Q: The target is a carrier domain-containing protein from Pseudomonadota: MELAEITKTVISLARKVDEKNITLTPESALVADLGLESVQIIEFLCEVEDHFDIVIGEDSLADVVTVSDLAELVYHLSREKKL

The starting binder is an antibody Fv: VH: QVQLPESGPRLVKPSETLSLTCSVSGESISRGNQFWTWIRQHPGKGLEWIGNILYNGRTRYSPSLKTRLTISIDTSKNQFYLRLNSATAADTAVYYCARLKLVPFGGFLGYLIMDVWGQGTTVTVSS VL: DIVMTQSPLSLPVTPGEPASISCRSSQSSPPYSKYNYVDWYLQKPGQSPQLLIYLDSNRFSGVPDRFSGSGSGTYFTLKISRVEAEDVGVYYCMQASQGLRTFGQGTKVEIK

Predicted starting complex, target first:
């Protein structure tokens, strides 16, 4: 799956937890712009894991700021699973 | 303030099910930013992570145990549970419960740490 | 599966002297990661484990500044700048990877 498709899907999943209904772009910050609280962060990560059939572990959380960062993480984790 | 006492039978017969309860006090187990965790420590050996559970029932299990392992949660009792089927002598250990808490780290999503541990309960699997 | 190998397994120390414990992961960090997802725990005699260091180098609340962590690649180190008698116990490294957690075998620190 290409990065552009992953990015669109991540935006779609983020809307399920986005109670502010803001316009989302690849540059949107998951915490600062979307206002995700700790409860929403866990819920959102579960949705992403389920959709892409990947495991997002603690070894990745500190590296993610934007929608684009998360999409790149998903891209790498999906490729690692194929190995 | 937050406490995680473990409880259950201290002696389990081989082939039977090992069952433990962790009773959480000092906060609600229903908070969505924490996982509730089981760890064990074998006699004279190190720590082994068993698995964790979220308030909504989502679990993650150690690959070595997952075929025998069930972790469950009852938010109305503020408790979570360990069941390990087909016990053998290799399951003899001190069992701990722990809180795996999401803490802030910079402007990012955060990091999960095991910041509160129970006092441990010894389970012996023997005839 | 990740294997965390600690060295030494037993570390006799003299109070006031430095101590160093190492931990090696069988698996490299992914190229996109800028953090080392390694934590350190201490289990004092007769007690439950307690967190000392998280994310390689961050001291947990209440942990004295004589404890420090560092790492590069697959190799991680816990240092105690001046060992005190209360520092005895078993030290464990732990790596979190893909939602799984793996402890090292432990290093027993004791006064000689």
């Amino acid at each position: 799956m290409e990065l552009a498709e992953i990015t669109k899907t991540v935006i779609s999943l983020a809307r399920k937890v986005d109670e502010k209904n803001i316009t989302l772009t690849p540059e949107s910050a998951l915490v600062a712009d979307l206002g995700l609280e700790s409860v929403q962060i866990i819920e959102f990560l579960c949705e992403v894991e389920d959709h892409f059939d990947i495991v997002i572990g603690e070894d990745s959380l500190a590296d993610v700021v934007t929608v684009s960062d998360l999409a790149e993480l998903v891209y790498h984790l999906s490729r690692e699973k194929k190995l | 303030q937050v406490q995680l006492p473990e409880s259950g039978p201290r002696l389990v017969k081989p082939s039977e099910t090992l069952s433990l309860t962790c009773s959480v006090s000092g906060e609600s187990i229903s908070r969505g930013n924490q996982f509730w965790t089981w760890i064990r420590q074998h006699p004279g050996k190190g720590l082994e992570w068993i698995g964790n559970i979220l308030y909504n029932g989502r679990t993650r299990y150690s690959p070595s145990l997952k075929t025998r392992l069930t972790i469950s949660i009852d938010t109305s009792k503020n408790q979570f549970y360990l069941r390990l089927n087909s016990a053998t002598a290799a399951d003899t250990a001190v069992y701990y419960c722990a809180r795996l808490k999401l803490v802030p780290f910079g402007g990012f999503l955060g990091y999960l740490i095991m910041d509160v541990w129970g006092q441990g309960t010894t389970v012996t699997v023997s005839s | 599966d990740i294997v965390m190998t600690q060295s030494p397994l037993s570390l006799p120390v003299t109070p006031g002297e430095p101590a160093s414990i190492s931990c090696r992961s069988s698996q490299s960090s992914p190229p996109y990661s800028k953090y080392n997802y390694v934590d350190w725990y201490l289990q004092k005699p007769g007690q439950s484990p307690q967190l000392l260091i998280y994310l390689d180098s961050n001291r947990f609340s209440g942990v004295p500044d004589r404890f420090s962590g560092s790492g590069s690649g697959t190799y991680f180190t816990l240092k105690i700048s001046r060992v005190e008698a209360e520092d005895v116990g078993v030290y464990y490294c732990m790596q979190a990877s893909q939602g799984l957690r793996t402890f090292g075998q432990g290093t027993k620190v004791e006064i000689k």

Where do they meet?

A: Around the target's S38–D50 helix and the V55–V65 stretch. Binder residues take H: or L: for the heavy or light chain, numbered sequentially; target residues have no prefix. All structures and outcomes are computed rather than measured, with each effect drawn from comparing predicted interfaces.

Q: The first candidate is H:R58→A + L:K34→N. H:R58 touches C46 and pairs with D50; the L:K34 backbone hydrogen-bonds to D63. Gain or loss?

A: A large predicted loss, with no reliable pose. Removing positive charge near acidic residues may be responsible.

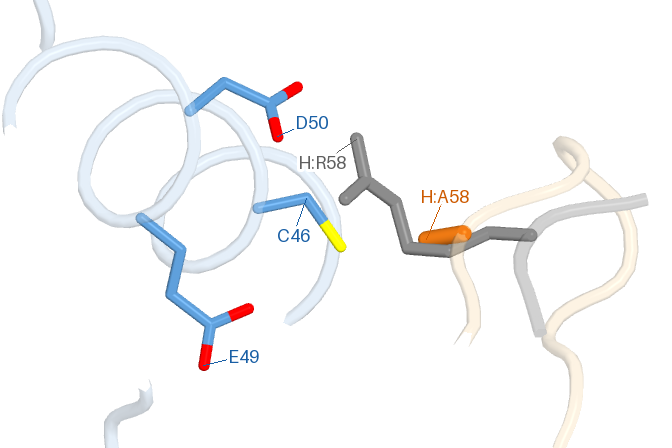
H:R58→A beside C46, E49 and D50, with the old side chain gray, the new orange and target residues blue. Throughout, dashed lines are the polar contacts of just the one model drawn; some don't hold up in repeat predictions, and the text doesn't count them.

Q: How does H:L112→F + L:Y35→H alter recognition? H:L112 touches E58, and L:Y35 touches A62 and D63.

A: Predicted recognition improves, making this the best design so far. H:F112 reaches I42 and L61 as well as E58, while L:H35 hydrogen-bonds to the A62 backbone. The phenyl ring plausibly fills a hydrophobic gap, though either substitution could contribute.

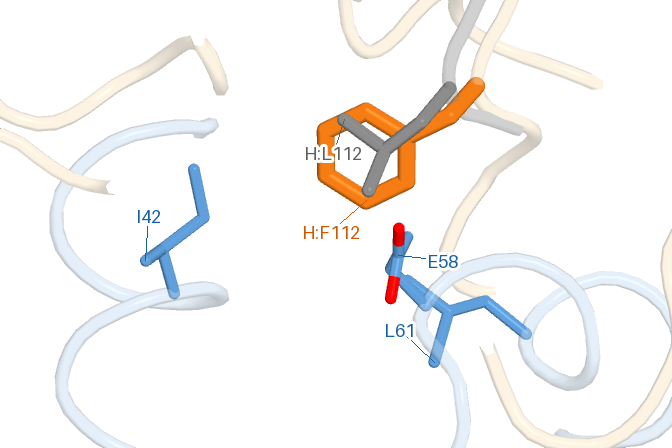
H:L112→F beside I42, E58 and L61.

Q: Does H:R58→D + L:K34→F damage that interface? H:R58 now pairs with E49 and D50, and L:K34 with D69.

A: Yes, predicted binding suffers badly, and no convincing pose emerges. Neither replacement can keep those salt bridges, and aspartate probably repels the helix's acids.

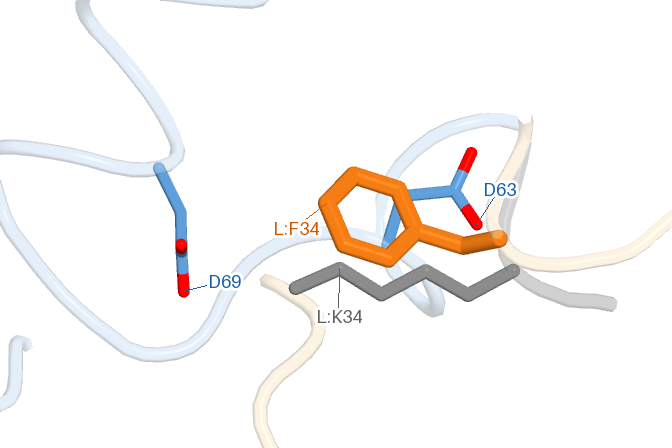
L:K34→F laid onto the earlier pose, near D63 and D69.

Q: Is H:F108→R + H:Y111→R a gain or a loss? H:F108 lies along A62–V65, and H:Y111 grazes D59.

A: A wash in the prediction, so neither is kept. H:R108 contacts A62 and hydrogen-bonds to its backbone, while H:R111 stays peripheral. Neither ring seems essential.

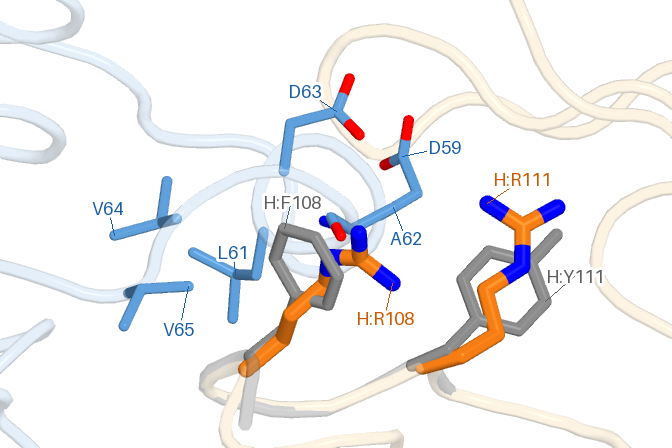
H:F108→R + H:Y111→R beside D59 and L61–V65.

Q: What does L:A96→K + L:R101→W do to recognition? L:A96 touches D59, and L:R101 pairs with E58.

A: Modelled recognition is about unchanged, and the pair is set aside. Both new side chains only skim these acids, suggesting that this salt bridge is dispensable.

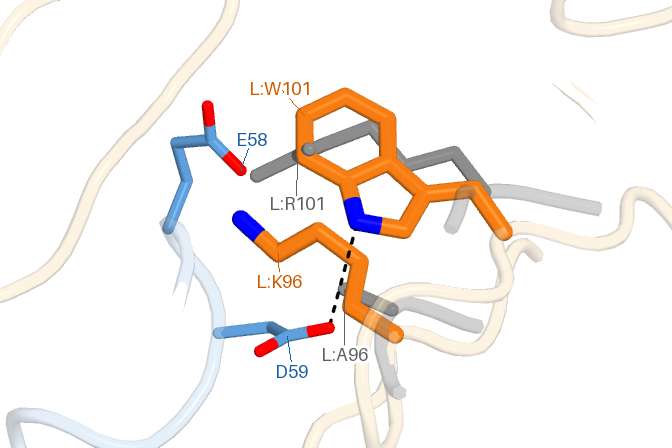
L:A96→K + L:R101→W beside E58 and D59.

Q: Does H:N33→M + H:G110→L harm the interface? H:N33 touches S38 and V39; H:G110 bonds to A62, backbone to backbone.

A: Yes, binding is expected to suffer. H:M33 reaches I41 and I42, and H:L110 adds L61 while keeping its bond, but H:L102 loses S38 and I41. The added bulk may displace existing packing.

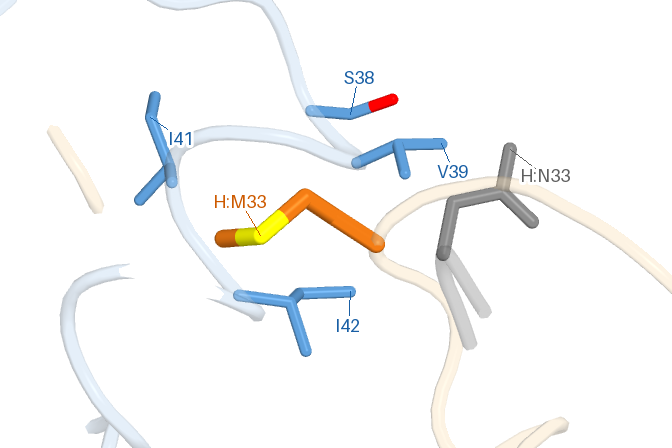
H:N33→M beside S38, V39, I41 and I42.

Q: H:F112→K + L:H35→N replaces the ring against I42, E58 and L61, and the histidine against A62. Gain or loss?

A: A predicted loss. H:K112 retains only E58. L:N35 bonds to A62 and D63, but L:K34 loses its bridge to D69. Hydrophobic coverage may matter more at H:112 than a charge opposite E58.

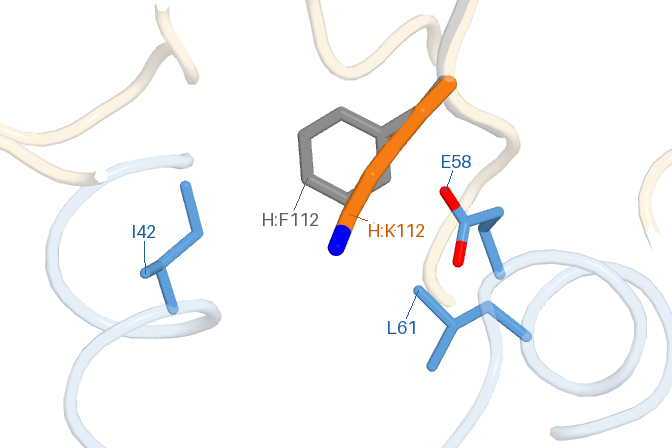
H:F112→K beside I42, E58 and L61.

Q: How does H:L100→Y + H:L109→W affect recognition? H:L100 touches E58. H:L109 nestles among L30, I41, L61 and V64, with backbone bonds to L61 and V64.

A: Computed recognition worsens. H:W109 reaches further, to V31, F44 and L70, yet H:Y100 makes no lasting contact and H:L102 loses I41. Larger rings may disturb their neighbours' fit.

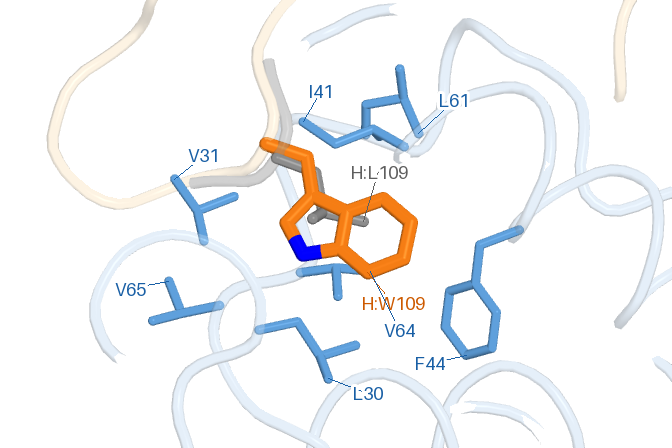
H:L109→W among L30, V31, I41, F44, L61 and V64.

Q: Does H:L54→F + H:L109→D damage the interface? H:L54 rests on I42, and H:L109 occupies that hydrophobic pocket.

A: Yes, predicted binding suffers. H:F54 still meets I42, but H:D109 gives up the pocket and its backbone bonds, touching A62 instead. Burying a carboxylate there is probably too costly.

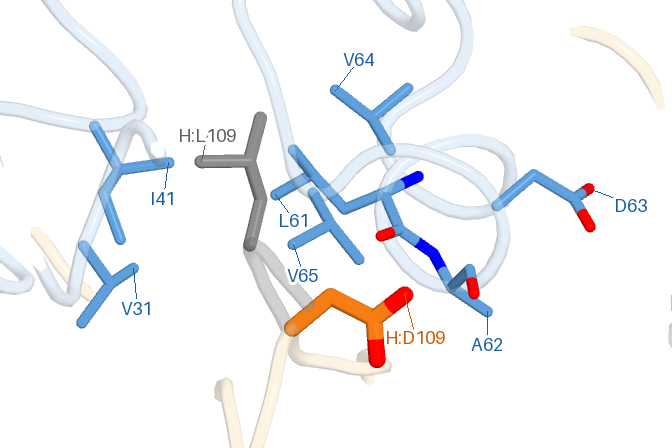
H:L109→D near I41, L61, A62 and V64.

Q: Is H:R60→E + L:R101→D a gain or a loss? Both arginines pair with E58, and H:R60 also with E49.

A: A large computed loss, leaving no dependable pose. Acids would now face acids, so repulsion is likely. Since tryptophan is tolerated at L:101, merely losing that arginine seems an insufficient explanation.

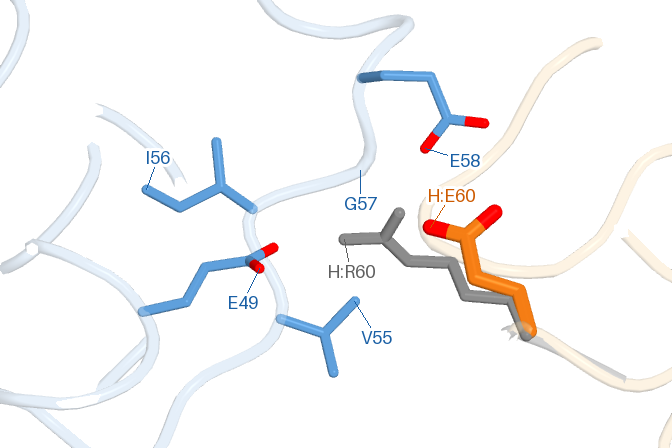
H:R60→E laid onto the earlier pose, near E49 and V55–E58.

Q: How does H:R60→Q + H:L109→I alter recognition? These are the arginine bridging E49 and E58 and the pocket leucine.

A: Predicted recognition worsens sharply. H:Q60 only brushes V55. H:I109 stays in the pocket but loses L30 and the backbone bond to L61. The missing salt bridges may dominate, although isoleucine's different branching could also hurt.

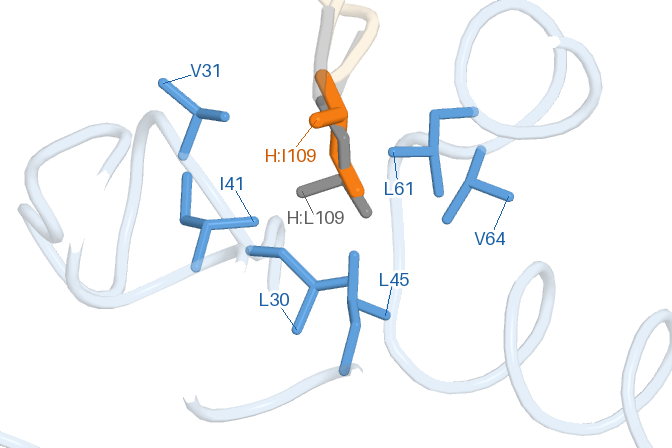
H:L109→I among L30, I41, L61 and V64.

Q: Does H:R58→D + H:R60→H harm the interface? Together these arginines engage E49, D50 and E58.

A: Yes, modelled binding suffers severely, without a trustworthy pose. Aspartate and a mostly neutral histidine presumably cannot complement this acidic patch.

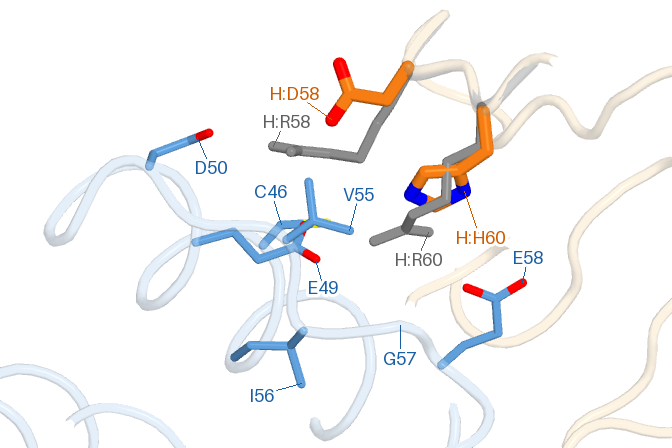
H:R58→D + H:R60→H laid onto the earlier pose, near C46, E49, D50 and E58.

Q: H:G32→L + H:L109→F changes a glycine grazing V39 and I42, plus the pocket leucine. Gain or loss?

A: A predicted loss. H:L32 meets V39 and H:F109 adds V31, but the backbone bonds to L61 and V64 disappear, and H:L102 loses S38 and I41. Like tryptophan, phenylalanine may be too bulky here.

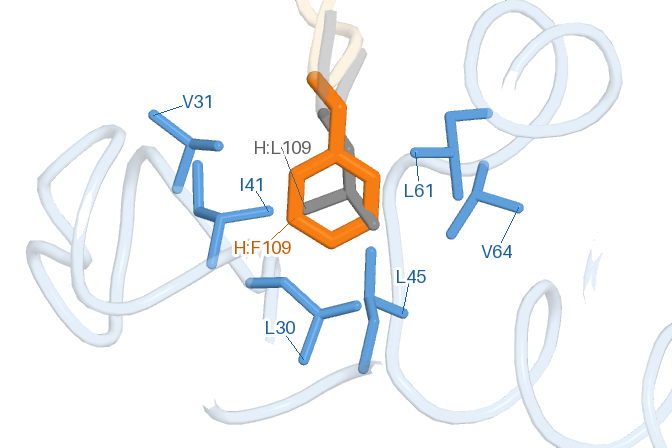
H:L109→F among L30, V31, I41, L61 and V64.

Q: What does L:Y32→V + L:G99→H do to recognition? L:Y32 lies against L73 and H76; the L:G99 backbone bonds to D59.

A: Computed recognition worsens greatly. L:V32 keeps only H76, L:H99 trades its bond for contact with V55, and L:K34 loses its D69 bridge. Valine may be too short, or histidine may distort its loop.

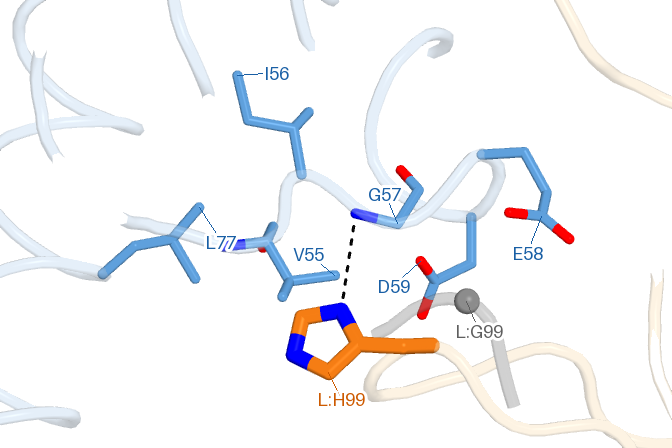
L:G99→H beside V55–D59 and L77.

Q: Does H:Q34→A + L:Q98→K damage the interface? H:Q34 hardly reaches I42, and the L:Q98 backbone bonds to D59.

A: No, predicted binding benefits, and this becomes the best design so far. L:K98 keeps the bond and adds a salt bridge to E80. H:A34 stays marginal, while H:N33 loses S38 and V39. The new bridge is a plausible cause, though its effect is not isolated.

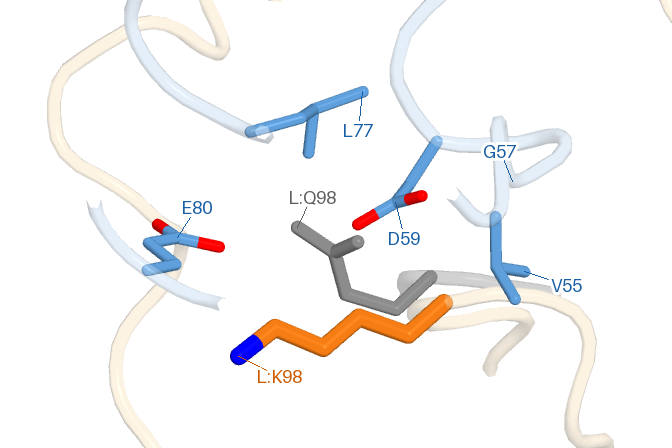
L:Q98→K beside D59, L77 and E80.

Q: Is H:G107→Q + H:F108→G a gain or a loss? H:G107 skims V31, V64 and V65, while H:F108 lies along A62–V65.

A: A predicted gain, and both are kept. H:Q107 settles against V65, H:G108 makes only glancing contact, and L:H35 loses its bond to A62. These contacts do not readily explain the improvement.

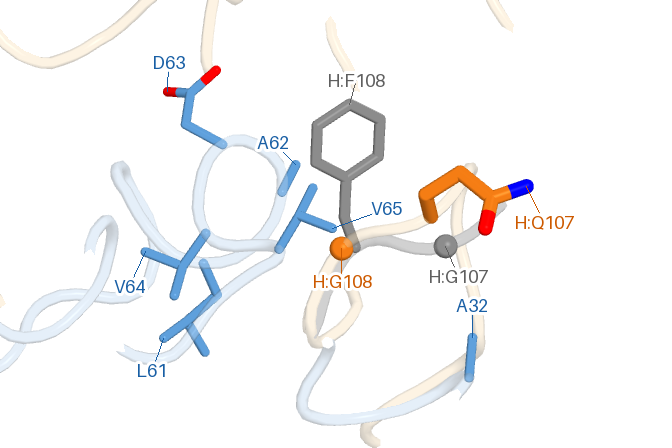
H:G107→Q + H:F108→G beside A32 and L61–V65.

Q: Which design is best overall?

A: The one carrying H:Q34→A + H:G107→Q + H:F108→G + H:L112→F + L:Y35→H + L:Q98→K. Its interface is confidently modelled and predicted to be far better than the start: VH: QVQLPESGPRLVKPSETLSLTCSVSGESISRGNAFWTWIRQHPGKGLEWIGNILYNGRTRYSPSLKTRLTISIDTSKNQFYLRLNSATAADTAVYYCARLKLVPFGQGLGYFIMDVWGQGTTVTVSS VL: DIVMTQSPLSLPVTPGEPASISCRSSQSSPPYSKHNYVDWYLQKPGQSPQLLIYLDSNRFSGVPDRFSGSGSGTYFTLKISRVEAEDVGVYYCMQASKGLRTFGQGTKVEIK

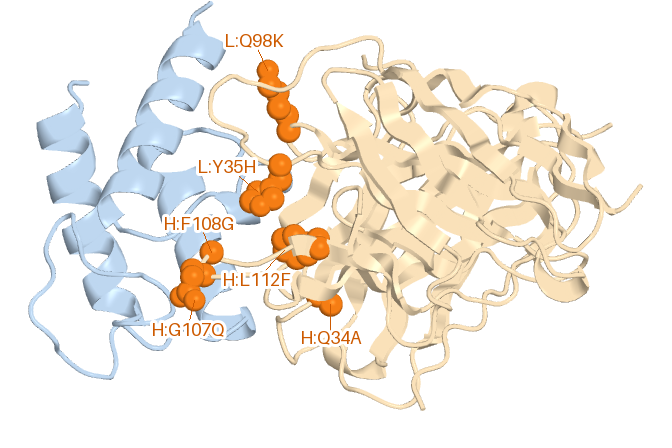
The final complex, with the target pale blue, the binder pale orange and substituted side chains as orange spheres.

Q: What does this target want from a binder?

A: The predictions favor hydrophobic packing bordered by positive charge. H:L109 fills the pocket of L30, I41, L61 and V64, supported by backbone bonds from itself and H:G110. H:L54, H:L102 and aromatic H:F112 cover the surface around I42. Arginines at H:58 and H:60 meet E49, D50 and E58, and lysine at L:98 reaches E80. The favored light chain also keeps tyrosine at L:32 against L73 and H76, histidine at L:35 against A62, and glycine at L:99. No large side chain seems necessary at H:108.

The predictions disfavor neutralizing or reversing those heavy-chain arginines, putting charge, rings or different branching at H:109, and crowding H:L102. Because substitutions come in pairs, each single-position preference remains an inference.